# Reading a minibinder's interface with aspartate 1-decarboxylase

Target, aspartate 1-decarboxylase: MQRIMLRAKLHRVTVTEADLHYEGSCGIDEDLLDAAGMREFERIELYNVTNGERFDTYIIKAARGSGAISLNGAAARRAQVGDLLIICTYGPMSEEQSAAHKPQVVLVDDANRVKEIRKFPA

Starting minibinder: SRYLTLEEVNQELQRMAREALEEMTRLLEAGDRAGQRRYLRRFKRRLKRFYRDAKAQHPGTLDDSRFERMERVYRIYKKQAEQ

Predicted starting complex, target first:
Amino acid sequence: MQRIMLRAKLHRVTVTEADLHYEGSCGIDEDLLDAAGMREFERIELYNVTNGERFDTYIIKAARGSGAISLNGAAARRAQVGDLLIICTYGPMSEEQSAAHKPQVVLVDDANRVKEIRKFPA
Amino acid sequence: SRYLTLEEVNQELQRMAREALEEMTRLLEAGDRAGQRRYLRRFKRRLKRFYRDAKAQHPGTLDDSRFERMERVYRIYKKQAEQ
């Protein structure tokens, strides 16, 4: 049996841009992708801490060191510039993998820079 | 300055955020840190003036939180430009 497990999380990142007229995706600074082990085109779940909206899309790489978190297309209807998001990846794991699994959580500072990478639970 | 409805104020803030993303990315990729800092000074001045005018046009009803969010975005870019 496989379980769908939280793999990685970007915790409380700030939306820097939202453009309804751009092709749907979420642009994420490559430094954040590296820290979370997330890949371009990977499916993500997004939880808007500020307004309670929940939605999904896929990742596009944004310029490394930009601090960018951009929401494009339909996703832009779920957030405003300045909102705080939790961005998660999930994936299947075997029973053996899931029993020892610790999700990778990226904490950021107020400029969307990596502050800490944490394995849950500590 | 030209009168804007509350919805048009929000639309202008969204335009400013899109323009800032585009310009800061272009300058970052060009390696132009001084250009980033110059752009950000103009952006901050434009944001302050826009807030002042919008507040005057909408006394008691302007949602200050939208401007606070733009200030947060400015601080993100400012810290990026200091690297």

The target site spans strands and loops. It offers acidic side chains (E17, D19, D83, D110), small packing surfaces (T14, T16, V81, A111) and a loop with accessible backbone (G65 to G67). The binder faces it with helices 1 and 3.

All structures and outcomes here are computed, so each change in binding is a prediction rather than a measurement. Each variant is built on and compared with the template, the best design so far.

## V to I at position 9, E to Q at 22, M to A at 70

Q: How does this variant compare with the start?

A: It underperforms in silico, with no reliable pose. Only binder M70 has a steady contact beforehand, against target V81, so losing that hydrophobic packing is a plausible cause.

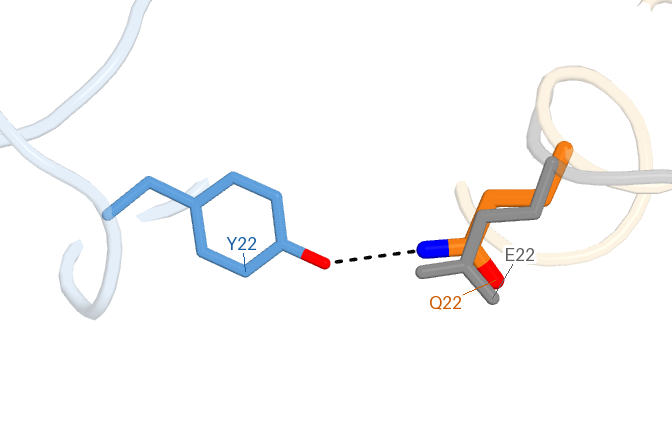
E to Q at position 22 near target Y22, with the old side chain gray, the new orange and the target blue. The close-ups each come from a single predicted structure, whose polar contacts are dashed; some don't hold up in repeat predictions, and the text doesn't count them.

## L to G at position 28, A to E at 30, Q to R at 80

Q: What do these mutations do?

A: The variant underperforms and cannot be placed confidently. Binder L28 and Q80 originally rest against target S66. Glycine removes a packing side chain and may loosen helix 1, while arginine may repel target R113.

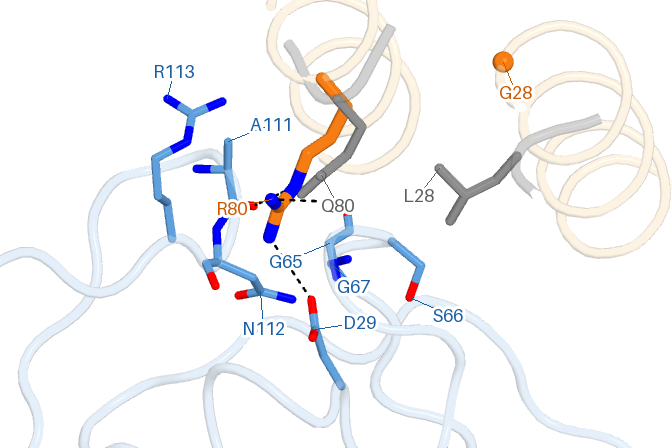
Q to R at position 80 and L to G at 28, near target S66 and R113.

## R to Y at position 72, Q to K at 80

Q: How does this helix 3 pair fare?

A: It falls far below the template, its pose uncertain. Binder R72 ordinarily lies against target T14 and hydrogen-bonds to the G82 backbone, a reach that a rigid tyrosine may not match. Lysine may also forfeit the bond to target A111's backbone.

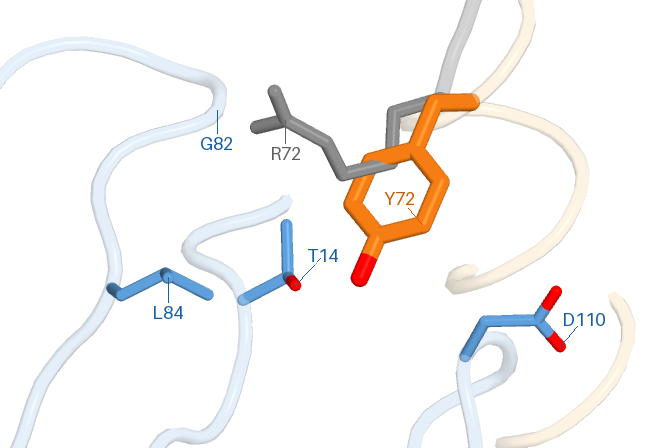
R to Y at position 72, overlaid on the template's pose near target T14 and G82.

## R to M at position 69, V to F at 73, Q to M at 83

Q: What comes of these hydrophobic replacements?

A: The variant underperforms badly, without a dependable pose. Methionine cannot reproduce binder R69's salt bridge to target D83, and phenylalanine may crowd target V81.

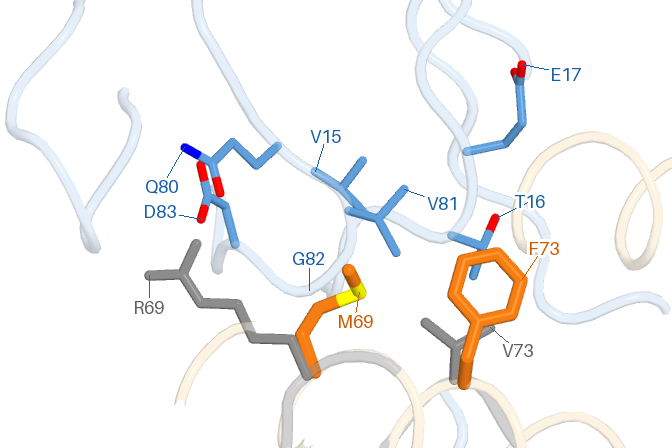
R to M at position 69 and V to F at 73, overlaid on the template's pose near target V81 and D83.

## K to F at position 44, V to M at 73

Q: Where does this pair land?

A: Below the template, with its placement unresolved. Binder K44 has no steady target partner, whereas V73 meets target V81. The longer methionine may fit poorly, though the helix 2 mutation could also matter.

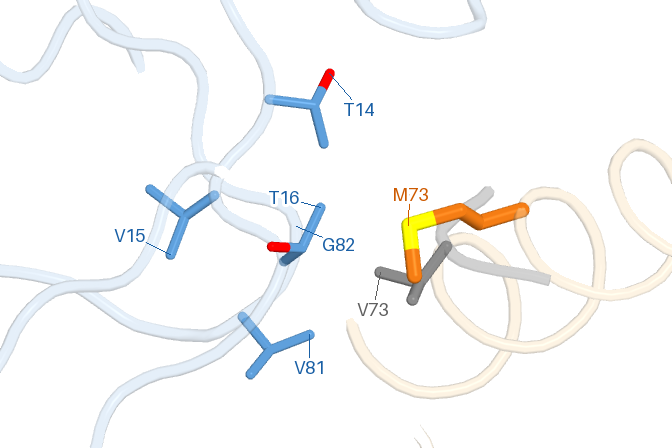
V to M at position 73, overlaid on the template's pose near target V81.

## R to L at position 69, R to V at 72

Q: What happens when both arginines become aliphatic?

A: The variant underperforms by a wide margin, and no convincing pose emerges. Neither new side chain can supply the polar bonds to target Q80, G82 and D83, suggesting that this patch needs more than packing.

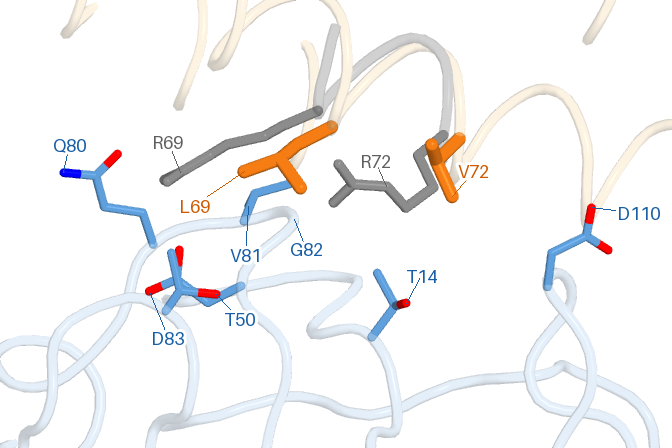
R to L at position 69 and R to V at 72, overlaid on the template's pose near target T14 and D83.

## R to N at position 18, Y to D at 77, Q to D at 83

Q: How does a more negative binder do?

A: It greatly underperforms in silico and lacks a trustworthy pose. Asparagine cannot keep binder R18's salt bridge to target D19, and the added aspartates probably suit this acidic site poorly.

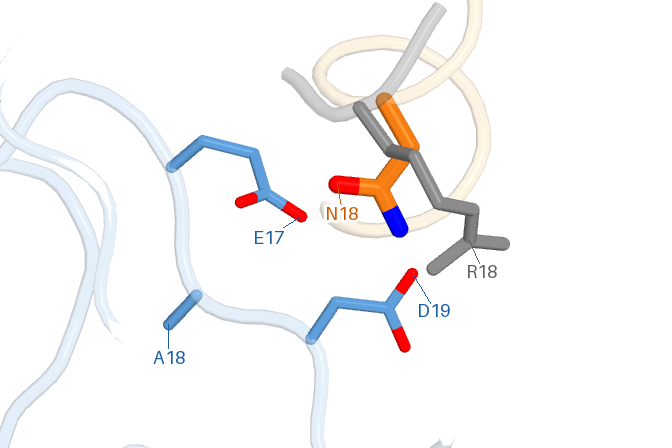
R to N at position 18, overlaid on the template's pose near target E17 and D19.

## R to Y at position 66, Q to S at 80

Q: What is the net effect?

A: The variant roughly ties the template, which stays. Binder Y66 loses the hydrogen bond to target Q80, and binder K79 its salt bridge to D110. In possible compensation, binder S80 bonds to target G65's backbone, and binder I76 gains packing against G67 and N112.

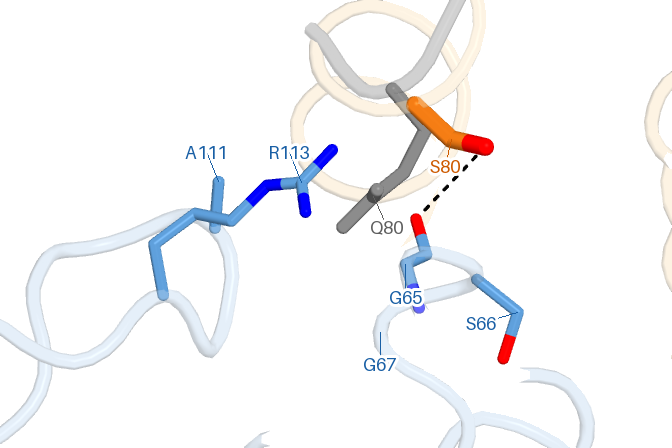
Q to S at position 80, near target G65 and S66.

## E to Q at position 22, F to M at 43

Q: How do these mutations in helices 1 and 2 fare?

A: Together they outperform the template in silico, and both are carried forward. Neither position steadily touches the target before or after. Elsewhere, binder Q14 and L21 gain packing against target V81 and A68 respectively, while binder R66 loses its hydrogen bond. Less negative charge or altered helix packing may help, but direct contacts do not explain the gain.

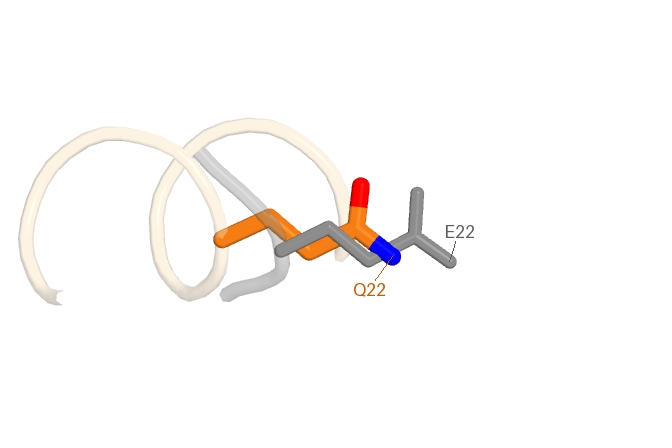
E to Q at position 22, with no target residue near enough to draw.

## R to M at position 18, R to E at 69, Q to N at 80

Q: How does the new template respond?

A: The variant underperforms sharply, leaving no credible pose. The arginines that pair with target D19 and D83 are gone, and binder E69 probably repels D83. The asparagine's effect cannot be separated out.

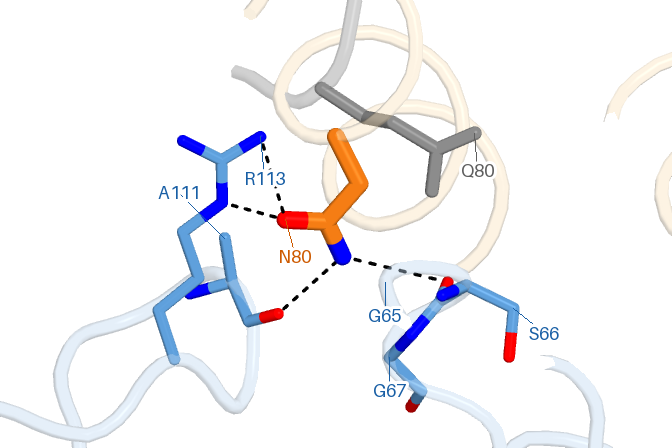
Q to N at position 80, near target S66 and A111.

## N to Q at position 10, Q to N at 80

Q: What does exchanging these amides do?

A: The variant underperforms. Binder Q10 gains a hydrogen bond to target Q80, but the shorter binder N80 rests on target S66 without its predecessor's backbone bond. Binder A17, R18 and L21 also lose packing, which may outweigh gains around target V81.

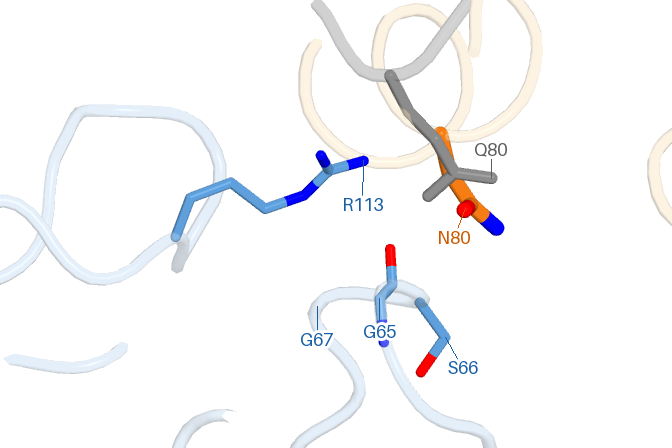
Q to N at position 80, near target S66 and R113.

## K to R at position 44, F to L at 50, Q to N at 80

Q: How does this asparagine fare alongside helix 2 mutations?

A: The variant far outperforms the template in silico and replaces it, keeping all three mutations. Binder N80 trades the bond to target S66's backbone for hydrogen bonds to R113 and the A111 backbone, and nestles against G65 and S66. Its amide suits this spot because it can both donate and accept hydrogen bonds.

Binder A17, R18 and T25 gain packing against target E17, Y22 and A63 respectively. Binder R44 and L50 make no steady target contact, but since earlier N80 variants underperform, they may reshape the bundle so that the asparagine fits.

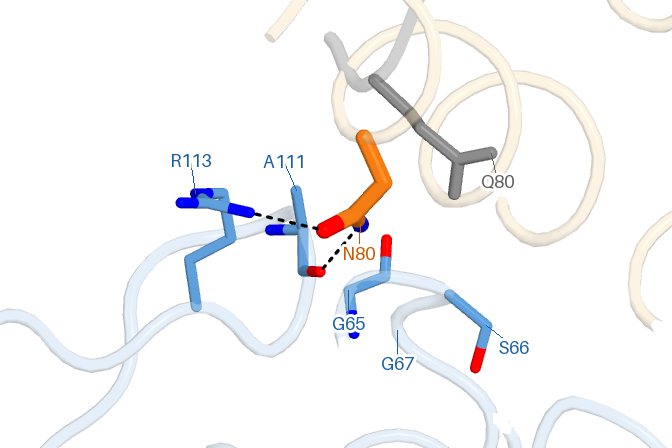
Q to N at position 80, near target G65, A111 and R113.

## R to H at position 18, L to N at 28, N to Q at 80

Q: What follows from this combination?

A: It underperforms heavily, with no settled pose. Likely costs include binder R18's salt bridge to target D19, L28's packing against target S66, and N80's hydrogen bonds.

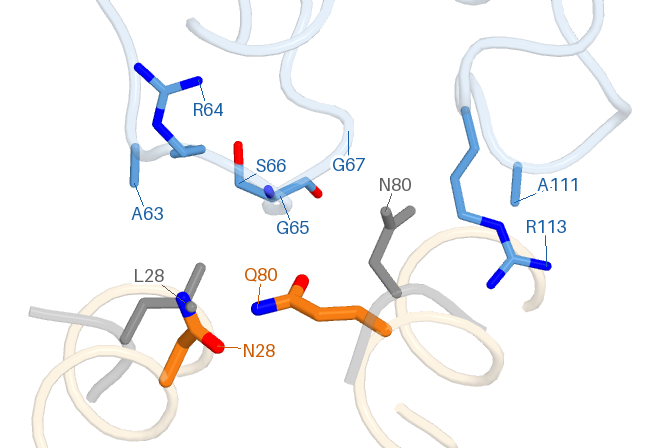
N to Q at position 80 and L to N at 28, near target S66 and R113.

## Y to H at position 77, N to L at 80

Q: How does helix 3 take these mutations?

A: The variant underperforms in silico. Binder L80 still touches target A111 and R113, but its side chain cannot hydrogen-bond, a likely cause. Binder position 77 only grazes the target with either residue.

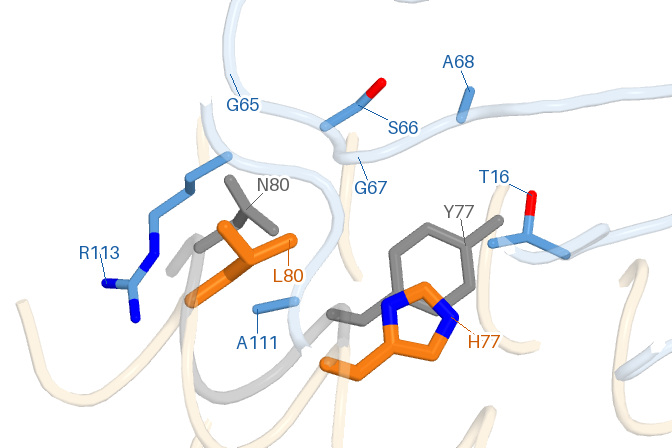
N to L at position 80 and Y to H at 77, near target S66, A111 and R113.

## A to K at position 17, T to W at 25, R to F at 72

Q: What do lysine and two aromatics bring?

A: A large drop against the template, and an uncertain pose. Bulk may not fit where the small binder A17 and T25 meet target E17 and A63. Phenylalanine also cannot keep the hydrogen bond to target T14.

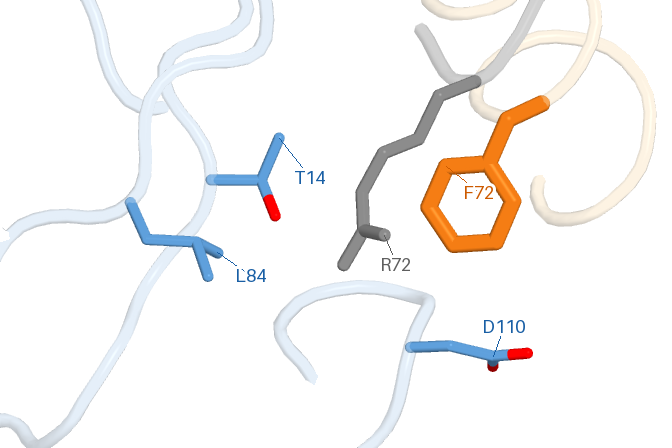
R to F at position 72, overlaid on the template's pose near target T14.

## A to P at position 17, T to D at 25, L to N at 28

Q: How does this helix 1 variant compare?

A: It underperforms severely and has no reliable placement. Proline probably disrupts the helix, while the polar replacements may pack poorly against target A63 and S66.

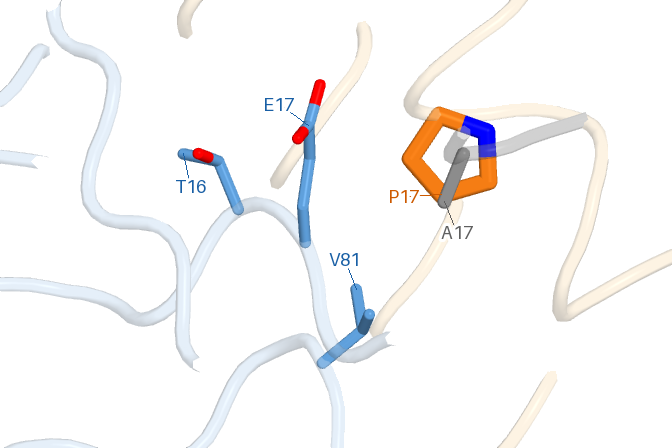
A to P at position 17, near target T16, E17 and V81.

## V to I at position 73, N to Q at 80

Q: What does one extra carbon at each position do?

A: The variant falls far short of the template. Binder I73 keeps target T16 and adds V81, but binder Q80 bonds to target S66's backbone instead of A111 and R113. Losing that network, along with helix 1 packing on target A63, plausibly outweighs the gains.

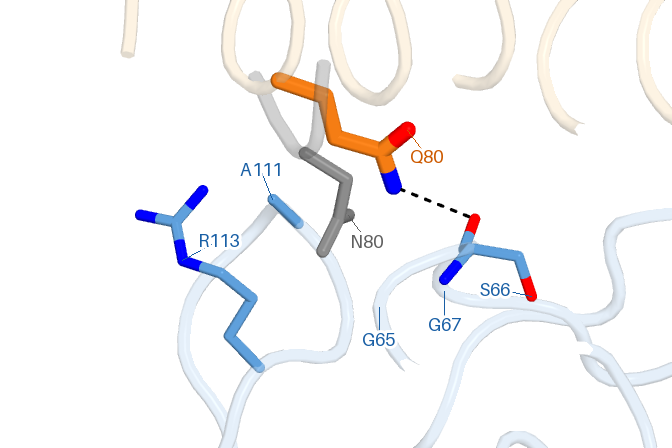
N to Q at position 80, near target S66, A111 and R113.

## R to V at position 18, R to K at 72, N to F at 80

Q: Where does this variant stand?

A: It underperforms greatly, without a clear pose. Valine cannot form a salt bridge with target D19, nor can phenylalanine replace the amide's bonds. Lysine retains the charge but may miss target T14.

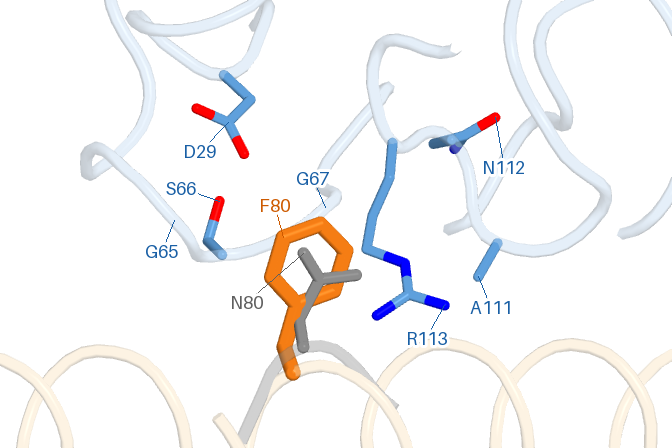
N to F at position 80, near target S66, A111 and R113.

## A to T at position 17, V to R at 73

Q: What results from enlarging these side chains?

A: The variant strongly underperforms in silico, its pose unresolved. In the template, binder A17 and V73 lie against target E17 and T16 respectively, where larger, more polar residues may lack room.

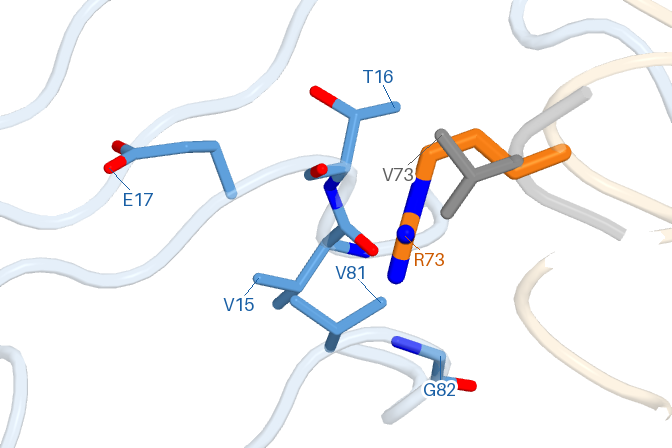
V to R at position 73, overlaid on the template's pose near target T16 and V81.

## The resulting design

The overall best carries E to Q at position 22, F to M at 43, K to R at 44, F to L at 50 and Q to N at 80. It far outperforms the start in silico, with a confidently predicted interface.

Final sequence: SRYLTLEEVNQELQRMAREALQEMTRLLEAGDRAGQRRYLRRMRRRLKRLYRDAKAQHPGTLDDSRFERMERVYRIYKKNAEQ

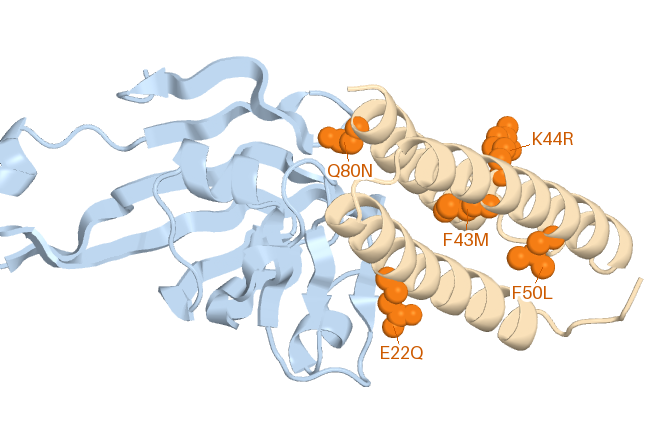
The final complex, with the target pale blue, the binder pale orange and the mutated side chains as orange spheres.

## What this target wants

No mutation is tested alone, so these preferences are inferences. The predictions favor arginines at binder positions 18 and 69 to pair with target D19 and D83, and at 72 to hydrogen-bond with target T14. At binder position 80 they favor asparagine, bonded to target A111 and R113, in the company of binder R44 and L50. Binder Q14, Q22 and K79 add polar links to target A18, Y22 and D110 respectively.

Between these anchors, the predictions favor compact residues at binder positions 17, 25 and 73, with aliphatic packing from L28 and I76. They disfavor replacing the anchoring arginines, adding acidic residues at the interface, enlarging the compact positions and putting glycine or proline into helix 1.